A nanobody against a DUF4314 domain from Kocuria palustris

The surface this nanobody covers on the DUF4314 domain-containing protein of Kocuria palustris is made mostly of loops. An acidic, proline-containing loop lies beside a stretch that offers both exposed backbone and aliphatic side chains. The structures and binding effects described here are all computed, and none has been measured.

The target sequence, which may be one domain of the protein, is MTIQTPNTGDRVRMIGLMDDPTPLPIGSEGTVRIARPDAGQIDVEWDNGSRLILLIEDPFEIIPNR

The starting nanobody is QVQLQESGGGLVQAGGSLRLSCAASEHTFSAYLIGWFRQAPGKEREFVAAINPDGDSTYYADSVKGRFTISRDNAKRTQYLQMSSLKPEDTAVYYCAAGRSLDYVADESRYRYWGQGTQVTVSS

A model of the two together, with the target as the first chain:
Amino acid sequence: MTIQTPNTGDRVRMIGLMDDPTPLPIGSEGTVRIARPDAGQIDVEWDNGSRLILLIEDPFEIIPNR
Amino acid sequence: QVQLQESGGGLVQAGGSLRLSCAASEHTFSAYLIGWFRQAPGKEREFVAAINPDGDSTYYADSVKGRFTISRDNAKRTQYLQMSSLKPEDTAVYYCAAGRSLDYVADESRYRYWGQGTQVTVSS
Repeated sequence: MTIQTPNTGDRVRMIGLMDDPTPLPIGSEGTVRIARPDAGQIDVEWDNGSRLILLIEDPFEIIPNR
Repeated sequence: QVQLQESGGGLVQAGGSLRLSCAASEHTFSAYLIGWFRQAPGKEREFVAAINPDGDSTYYADSVKGRFTISRDNAKRTQYLQMSSLKPEDTAVYYCAAGRSLDYVADESRYRYWGQGTQVTVSS
């Protein structure tokens, strides 16, 4: 498992499903509001309005800003 | 994978107090929203309270507002539900649950991991 810690303002995209009953669709994008690496948590403002918490262990990638 | 274990349940007189604990086996506990649900015999499981990962937002069912207080100690990987002014209608099995959806915190279907439950019995 690769651990990634994006920075505030980075864009992220889901490349696999979260271990969650209602995971975000693969390809969902958002902007990192704040990363909390001591908690393993990334607070993301998802483009679709979701408030799902991103974990550093989730299958996502950091993508270029537009 | 998060494993949760409730403790602190028991028999208490009406008007009394109990503190339930929810302990996690994994250090990633602090990343999760923690909720409590309860199920009385013959009833559907219902939301009681929830607390977001950093502890700055708390949520309560109307039936417990002002009587129950949820808190967490992420360093100890433990969440607490302080129950006061207990009533016989609070009698139930209480479950802690962990999830990551900050939408619909009262919706049990949004919680991924569940404890086995602890019995609370409030006698009249």

Residues are numbered sequentially along each chain, without an antibody scheme. At the outset, the binder's CDR3 supplies most of the interface. Its Arg100 lies against target Met18, Asp20, Leu52, Ile53 and Leu55, pairs backbones with Ile53 and forms a salt bridge with Asp58. Binder Leu102 and Asp103 hydrogen-bond to the backbone of target Arg51, while binder Arg112 and Tyr113 engage target Asp19.

The first round makes p.Thr28Ile in CDR1, where the threonine grazes target Glu57. By the model's reckoning, the variant is a stronger binder than the starting design, and it becomes the running best. The isoleucine has no steady target contact. Elsewhere, binder Ser30 settles against target Ala39 and binder Arg110 against target Thr22, while target Asp19 loses its packing with Arg112 and its hydrogen bond with Tyr113. The benefit may therefore be indirect, through a shift in how the loops sit.

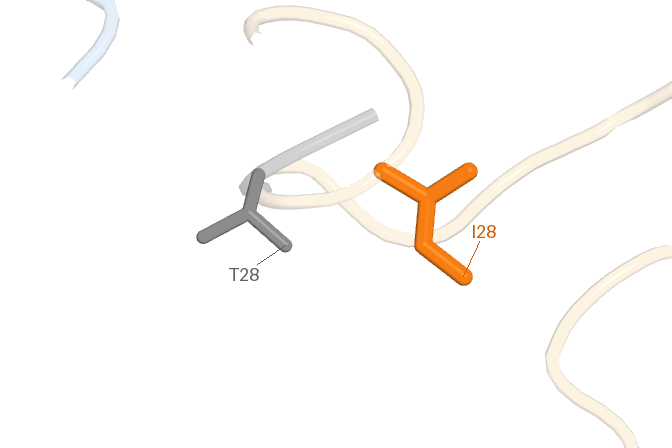
The site of p.Thr28Ile, with the old binder laid onto the new pose and no target residue near enough to draw; in close-ups the old side chain is gray, the new one orange and target residues blue. Here and below, any dashes link polar atoms that lie close in one sampled model; the text follows the consensus of the predictions, so the two can differ.

The second round makes p.Pro53Asn in CDR2, where the proline now only brushes target Gln41. Predicted binding improves, and the substitution is carried forward. The asparagine lightly touches target Arg36, Ala39 and Gln41, and neighbouring binder Asn52 gains a hydrogen bond to Gln41. Removing the proline ring plausibly frees the loop to bring the two amides together.

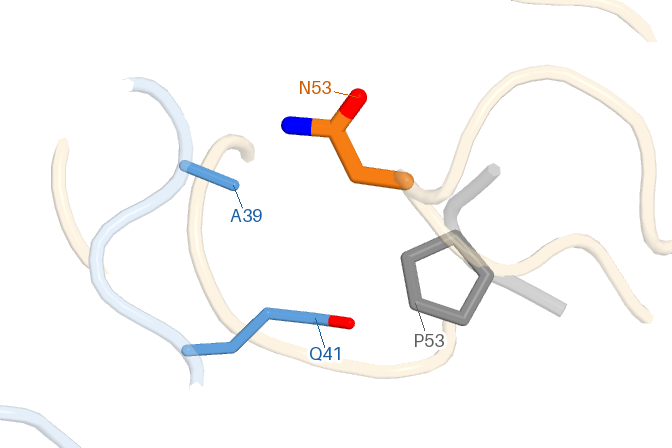
The p.Pro53Asn site with target Ala39 and Gln41.

Next comes p.Asp54Gly, at an aspartate that rests against target Arg36. When it is introduced into the running best, modelled binding is greatly weakened, and no reliable pose emerges. Glycine removes both the packing and a negative charge beside the arginine, and either loss could matter.

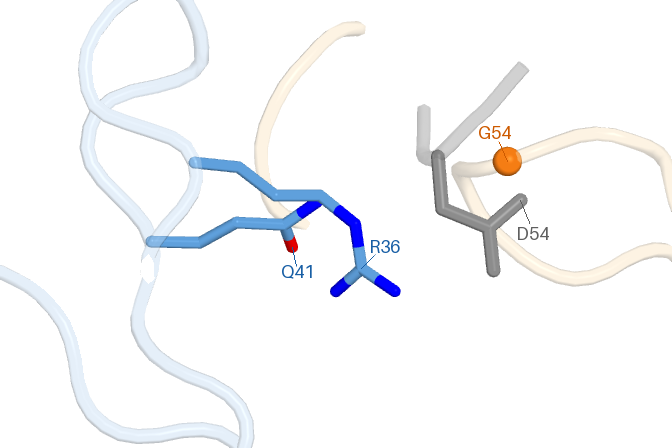
The p.Asp54Gly site with target Arg36 and Gln41.

In the fourth round, p.Tyr113Asp replaces a tyrosine that, in the current model, again hydrogen-bonds to target Asp19. Under this substitution, predicted affinity goes down steeply, and the binder cannot be placed with confidence. A carboxylate near an acidic loop is probably repelled, and it cannot donate the hydrogen bond that tyrosine does.

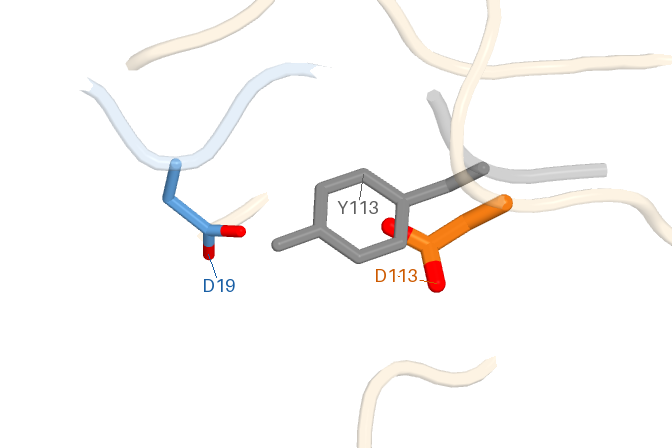
The p.Tyr113Asp site with target Asp19.

The fifth round tries p.Ser109Lys, at a serine in marginal contact with target Pro21. The model rates the variant a far weaker binder than the running best and finds no dependable pose. So slight an original contact does not explain the loss.

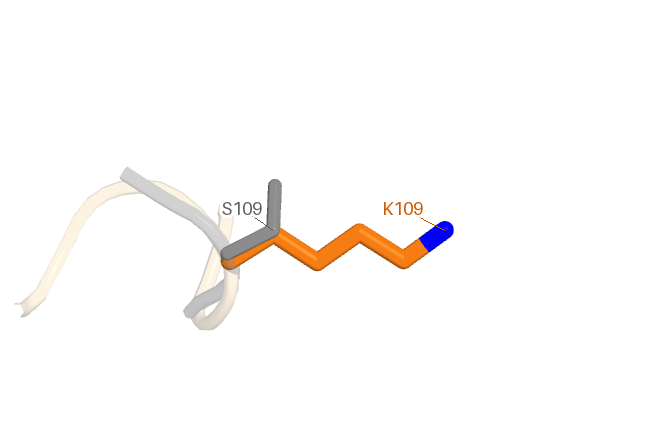
The p.Ser109Lys site, with no target residue near enough to draw.

The sixth round makes p.Asn52Thr, replacing the binder's hydrogen-bond partner for target Gln41. Computed binding worsens greatly, and the pose becomes uncertain. Threonine is also polar, but its shorter, branched side chain may not reach the glutamine.

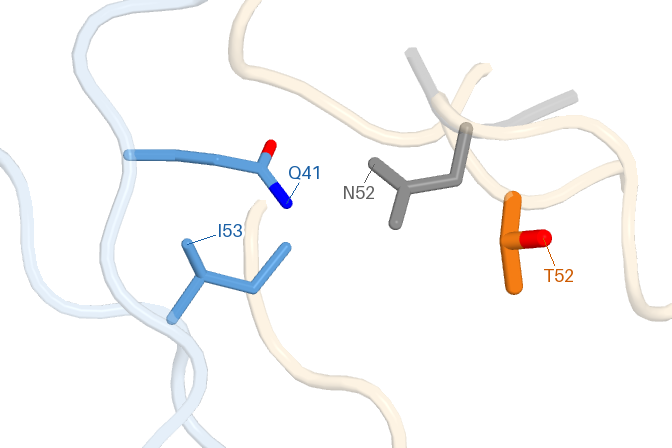
The p.Asn52Thr site with target Gln41 and Ile53.

Round seven puts p.Ser101Trp in CDR3, where the serine skims target Arg51 and Leu52. With tryptophan introduced, predicted binding is severely weakened, and no convincing complex forms. Position 101 lies between two binder residues that pair with the target's backbone, and an indole may be too large to fit without disturbing them.

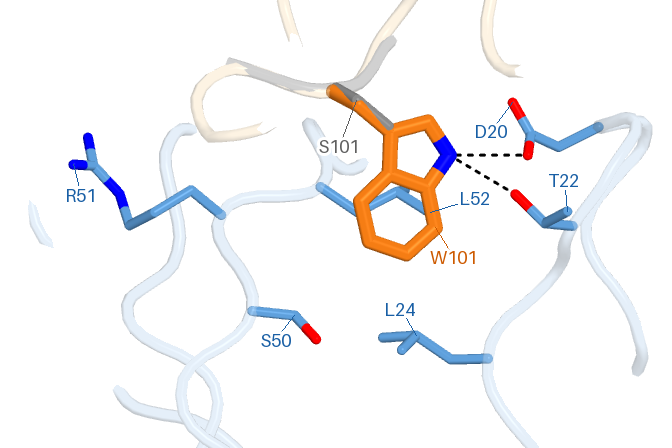
The p.Ser101Trp site with target Asp20, Thr22, Arg51 and Leu52 among its surroundings.

Round eight combines p.Ser30Asn + p.Glu108Arg + p.Arg112Ala. Ser30 packs against target Ala39 and hydrogen-bonds to its backbone, and Glu108 has no steady contact. Arg112 forms a salt bridge with target Asp19 and lies against Asp20 and Pro21. Under the combination, expected affinity falls sharply, with no trustworthy pose. Loss of the salt bridge is a plausible cause, but the three effects cannot be separated.

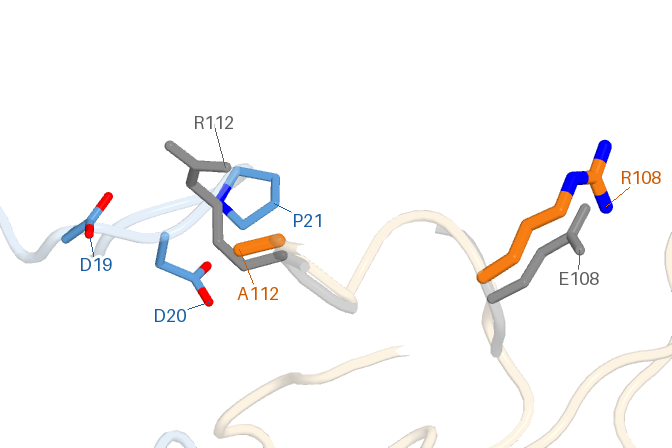
The p.Arg112Ala and p.Glu108Arg sites with target Asp19, Asp20 and Pro21.

Round nine combines p.Ala31Arg + p.Asp54Gln + p.Ser101Met. Ala31 makes a backbone hydrogen bond to target Gln41, Asp54 rests on target Arg36, and Ser101 skims target Arg51 and Leu52. By the model's reckoning, this is a much weaker binder than the running best.

Arg31 keeps the backbone bond, packs against target Gly40 and Leu55 and forms a salt bridge with Glu57. Gln54 lies against target Ala39 instead of Arg36, and Met101 only grazes target Arg51 and Ile53. Salt bridges also appear from binder Asp103 to target Arg51 and from binder Arg110 to target Asp20. However, Ser30 and Asp103 lose their bonds to the target's backbone, and Asn53 takes over the Gln41 bond from Asn52. The new ion pairs apparently fail to compensate for the rearrangement, though no single substitution can be blamed.

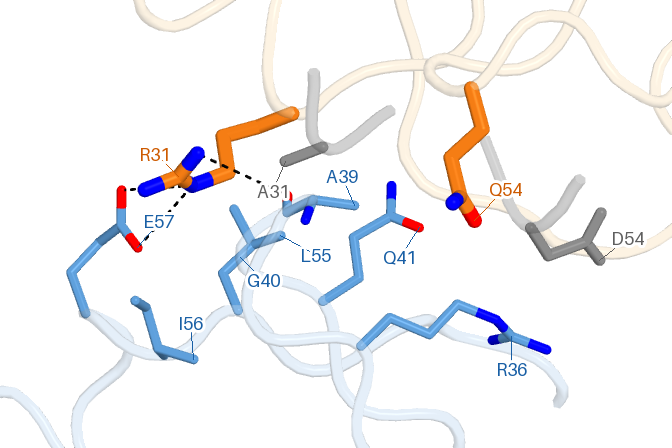
The p.Ala31Arg and p.Asp54Gln sites with nearby target residues, including Arg36, Ala39, Gln41 and Glu57.

In round ten, p.Arg110His replaces an arginine packed against target Thr22. Predicted binding worsens by a wide margin. Histidine keeps the packing and even adds a hydrogen bond to Thr22, so the contacts do not account for the result. Arginine's full positive charge may be valuable near the acidic loop.

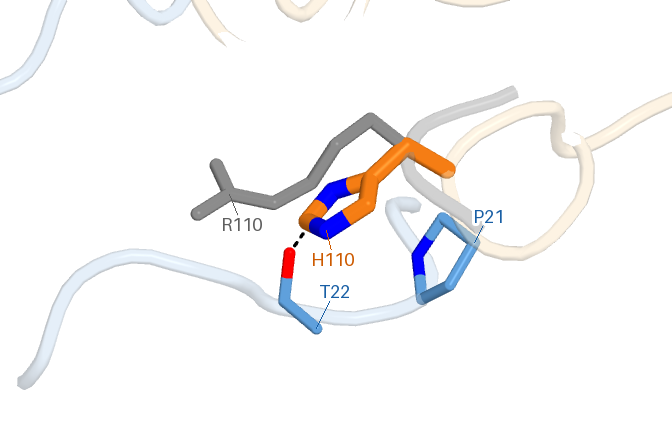
The p.Arg110His site with target Pro21 and Thr22.

Round eleven makes p.Ser30His, at the serine that packs against target Ala39 and bonds to its backbone. When it enters the running best, modelled binding is weakened. Histidine retains the packing but loses the hydrogen bond, which suggests that the small hydroxyl is better placed to reach the backbone.

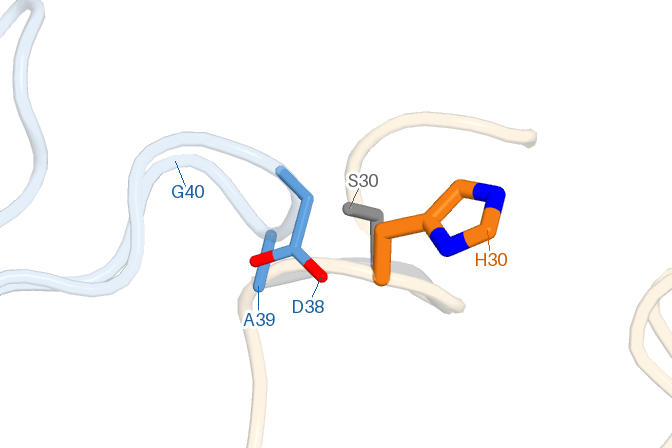
The p.Ser30His site with target Asp38, Ala39 and Gly40.

Round twelve returns to the aspartate beside target Arg36 with p.Asp54Ser. Under it, computed affinity drops steeply, and the model settles on no reliable pose. Glycine, serine and, in combination, glutamine all fare badly here, which points to a need for the negative charge.

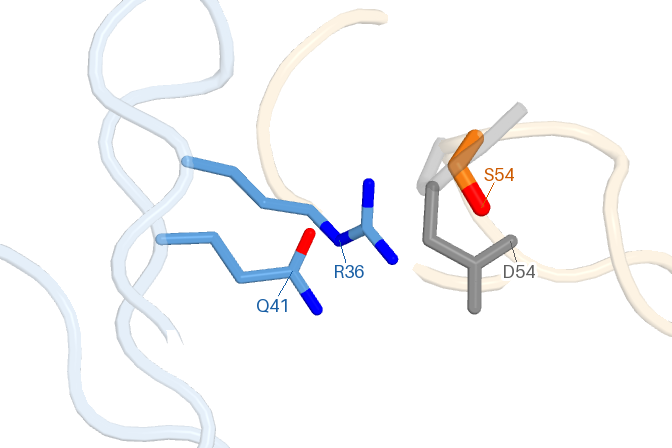
The p.Asp54Ser site with target Arg36 and Gln41.

Round thirteen tries p.Arg110Thr, again at the arginine lying against target Thr22. The variant is predicted to bind far more weakly than the running best. Threonine gives up that packing and merely brushes target Asp20 and Pro21. Like histidine, it lacks arginine's reach and dependable charge, a likely common cause.

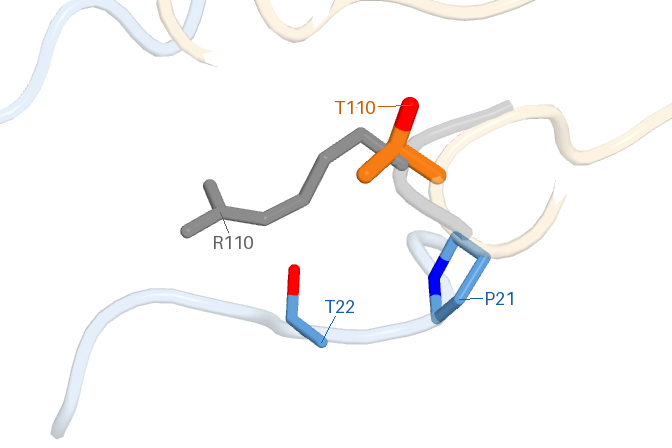
The p.Arg110Thr site with target Pro21 and Thr22.

In round fourteen, p.Tyr111Asp replaces a tyrosine at the edge of contact with target Pro21. Modelled binding worsens greatly, leaving no credible pose. The added negative charge may be unwelcome, or the ring may support the shape of CDR3.

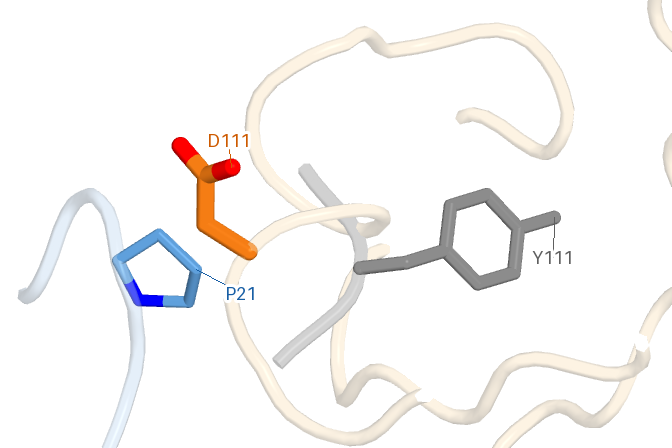
The p.Tyr111Asp variant laid onto the earlier design's pose, with target Pro21.

Round fifteen combines p.Ser30Thr + p.Arg100Thr + p.Tyr111Leu. Ser30 bonds to target Ala39, and Tyr111 grazes target Pro21. Arg100 spans target Met18, Asp20, Leu52, Ile53 and Leu55, bonding to the Ile53 backbone and pairing with Asp58. With all three introduced, predicted binding is severely weakened, and the pose is undetermined. Threonine could hardly reproduce the arginine's extensive packing or its salt bridge, but the other substitutions may contribute too.

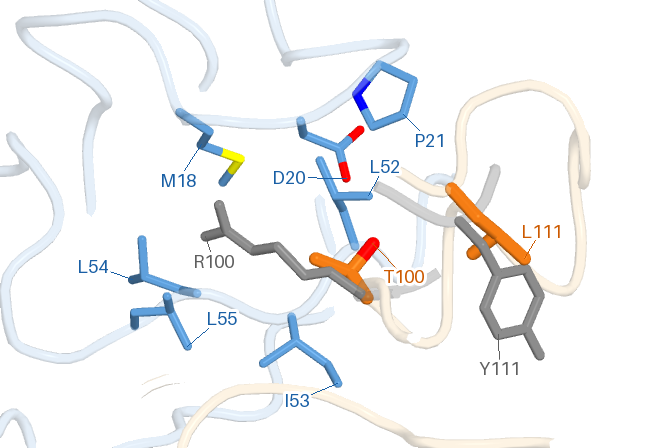
The p.Arg100Thr and p.Tyr111Leu sites, with the variant laid onto the earlier design's pose beside target residues including Met18, Asp20, Pro21, Ile53 and Leu55.

Round sixteen makes p.Tyr111His, at the same tyrosine bordering target Pro21. Under it, expected affinity goes down sharply, again without an assured pose. Histidine is aromatic and carries no negative charge, so repulsion cannot explain every loss here. A structural role for the tyrosine fits the aspartate, leucine and histidine variants better.

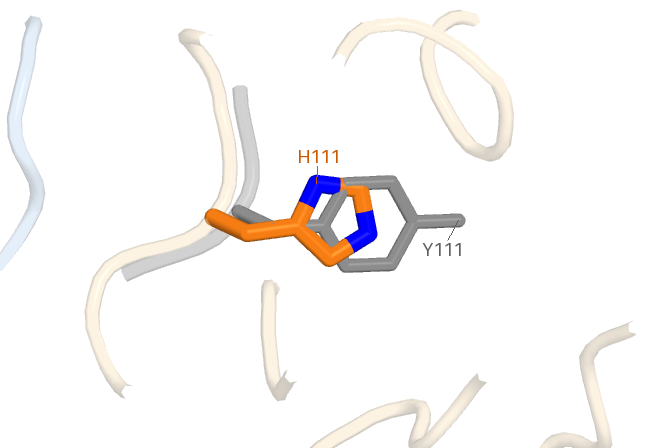
The p.Tyr111His site, with no target residue near enough to draw.

Round seventeen combines p.Ser101His + p.Val105Ile + p.Ser109Lys. Ser101 skims target Arg51 and Leu52, Val105 has no steady contact, and Ser109 brushes target Pro21. By the model's reckoning, the variant is a stronger binder than the running best, and all three substitutions are kept.

His101 hydrogen-bonds to target Asp20 and Thr22 and packs against both, as well as Leu52. Binder Arg110 also gains a hydrogen bond to Thr22. Ile105 makes no steady contact, and Lys109 only brushes Pro21. Imidazole is smaller than indole and more polar than methionine, which may suit it to this spot, but no variant isolates its effect. Since p.Ser109Lys alone is strongly unfavorable in the model, its effect seems to depend on the accompanying changes.

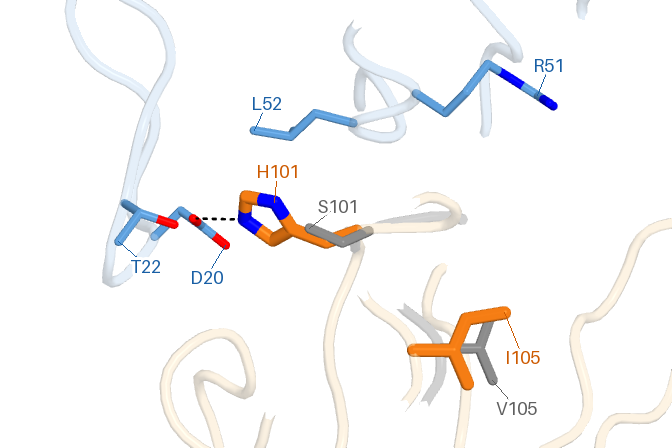
The p.Ser101His and p.Val105Ile sites with target Asp20, Thr22, Arg51 and Leu52.

The best design overall carries p.Thr28Ile + p.Pro53Asn + p.Ser101His + p.Val105Ile + p.Ser109Lys. It is predicted to bind far better than the starting nanobody, with a confidently modelled interface.

Its sequence is QVQLQESGGGLVQAGGSLRLSCAASEHIFSAYLIGWFRQAPGKEREFVAAINNDGDSTYYADSVKGRFTISRDNAKRTQYLQMSSLKPEDTAVYYCAAGRHLDYIADEKRYRYWGQGTQVTVSS

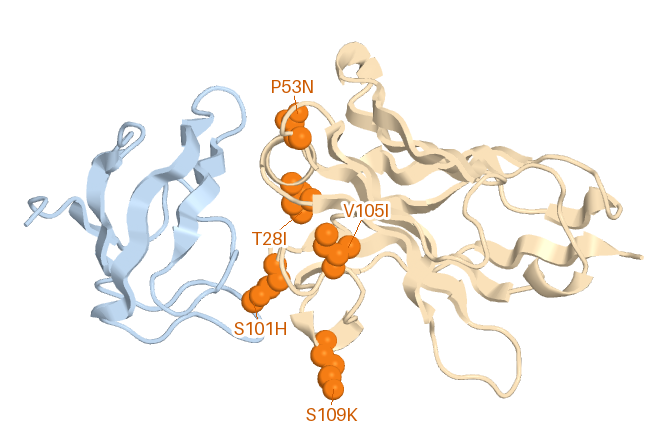
The whole final complex, with the target pale blue, the binder pale orange and side chains that differ from the start as orange spheres.

The predictions favor a binder whose CDR3 pairs with the target's backbone at Arg51 and Ile53, using Arg100, Leu102 and Asp103, with the long Arg100 side chain also reaching Asp58. Toward the target loop from Asp19 to Thr22, they favor cations and hydrogen-bond donors: arginine at binder positions 110 and 112, tyrosine at 113 and, alongside Ile105 and Lys109, histidine at 101. Tyrosine is preferred at 111 despite its scant contact.

On the other flank, the favored binder offers Ser30 to target Ala39, the Ala31 backbone and Asn52 to Gln41, and Asp54 to Arg36, with asparagine rather than proline at 53 and isoleucine at 28. Binder Tyr32 covers target Leu55, and His27 hydrogen-bonds to Glu57. The predictions disfavor aspartate at binder positions 111 and 113, tryptophan at 101, shorter replacements for Arg110, loss of the charge at 54, and changes that sacrifice hydrogen bonds to the target's backbone, even when new salt bridges appear.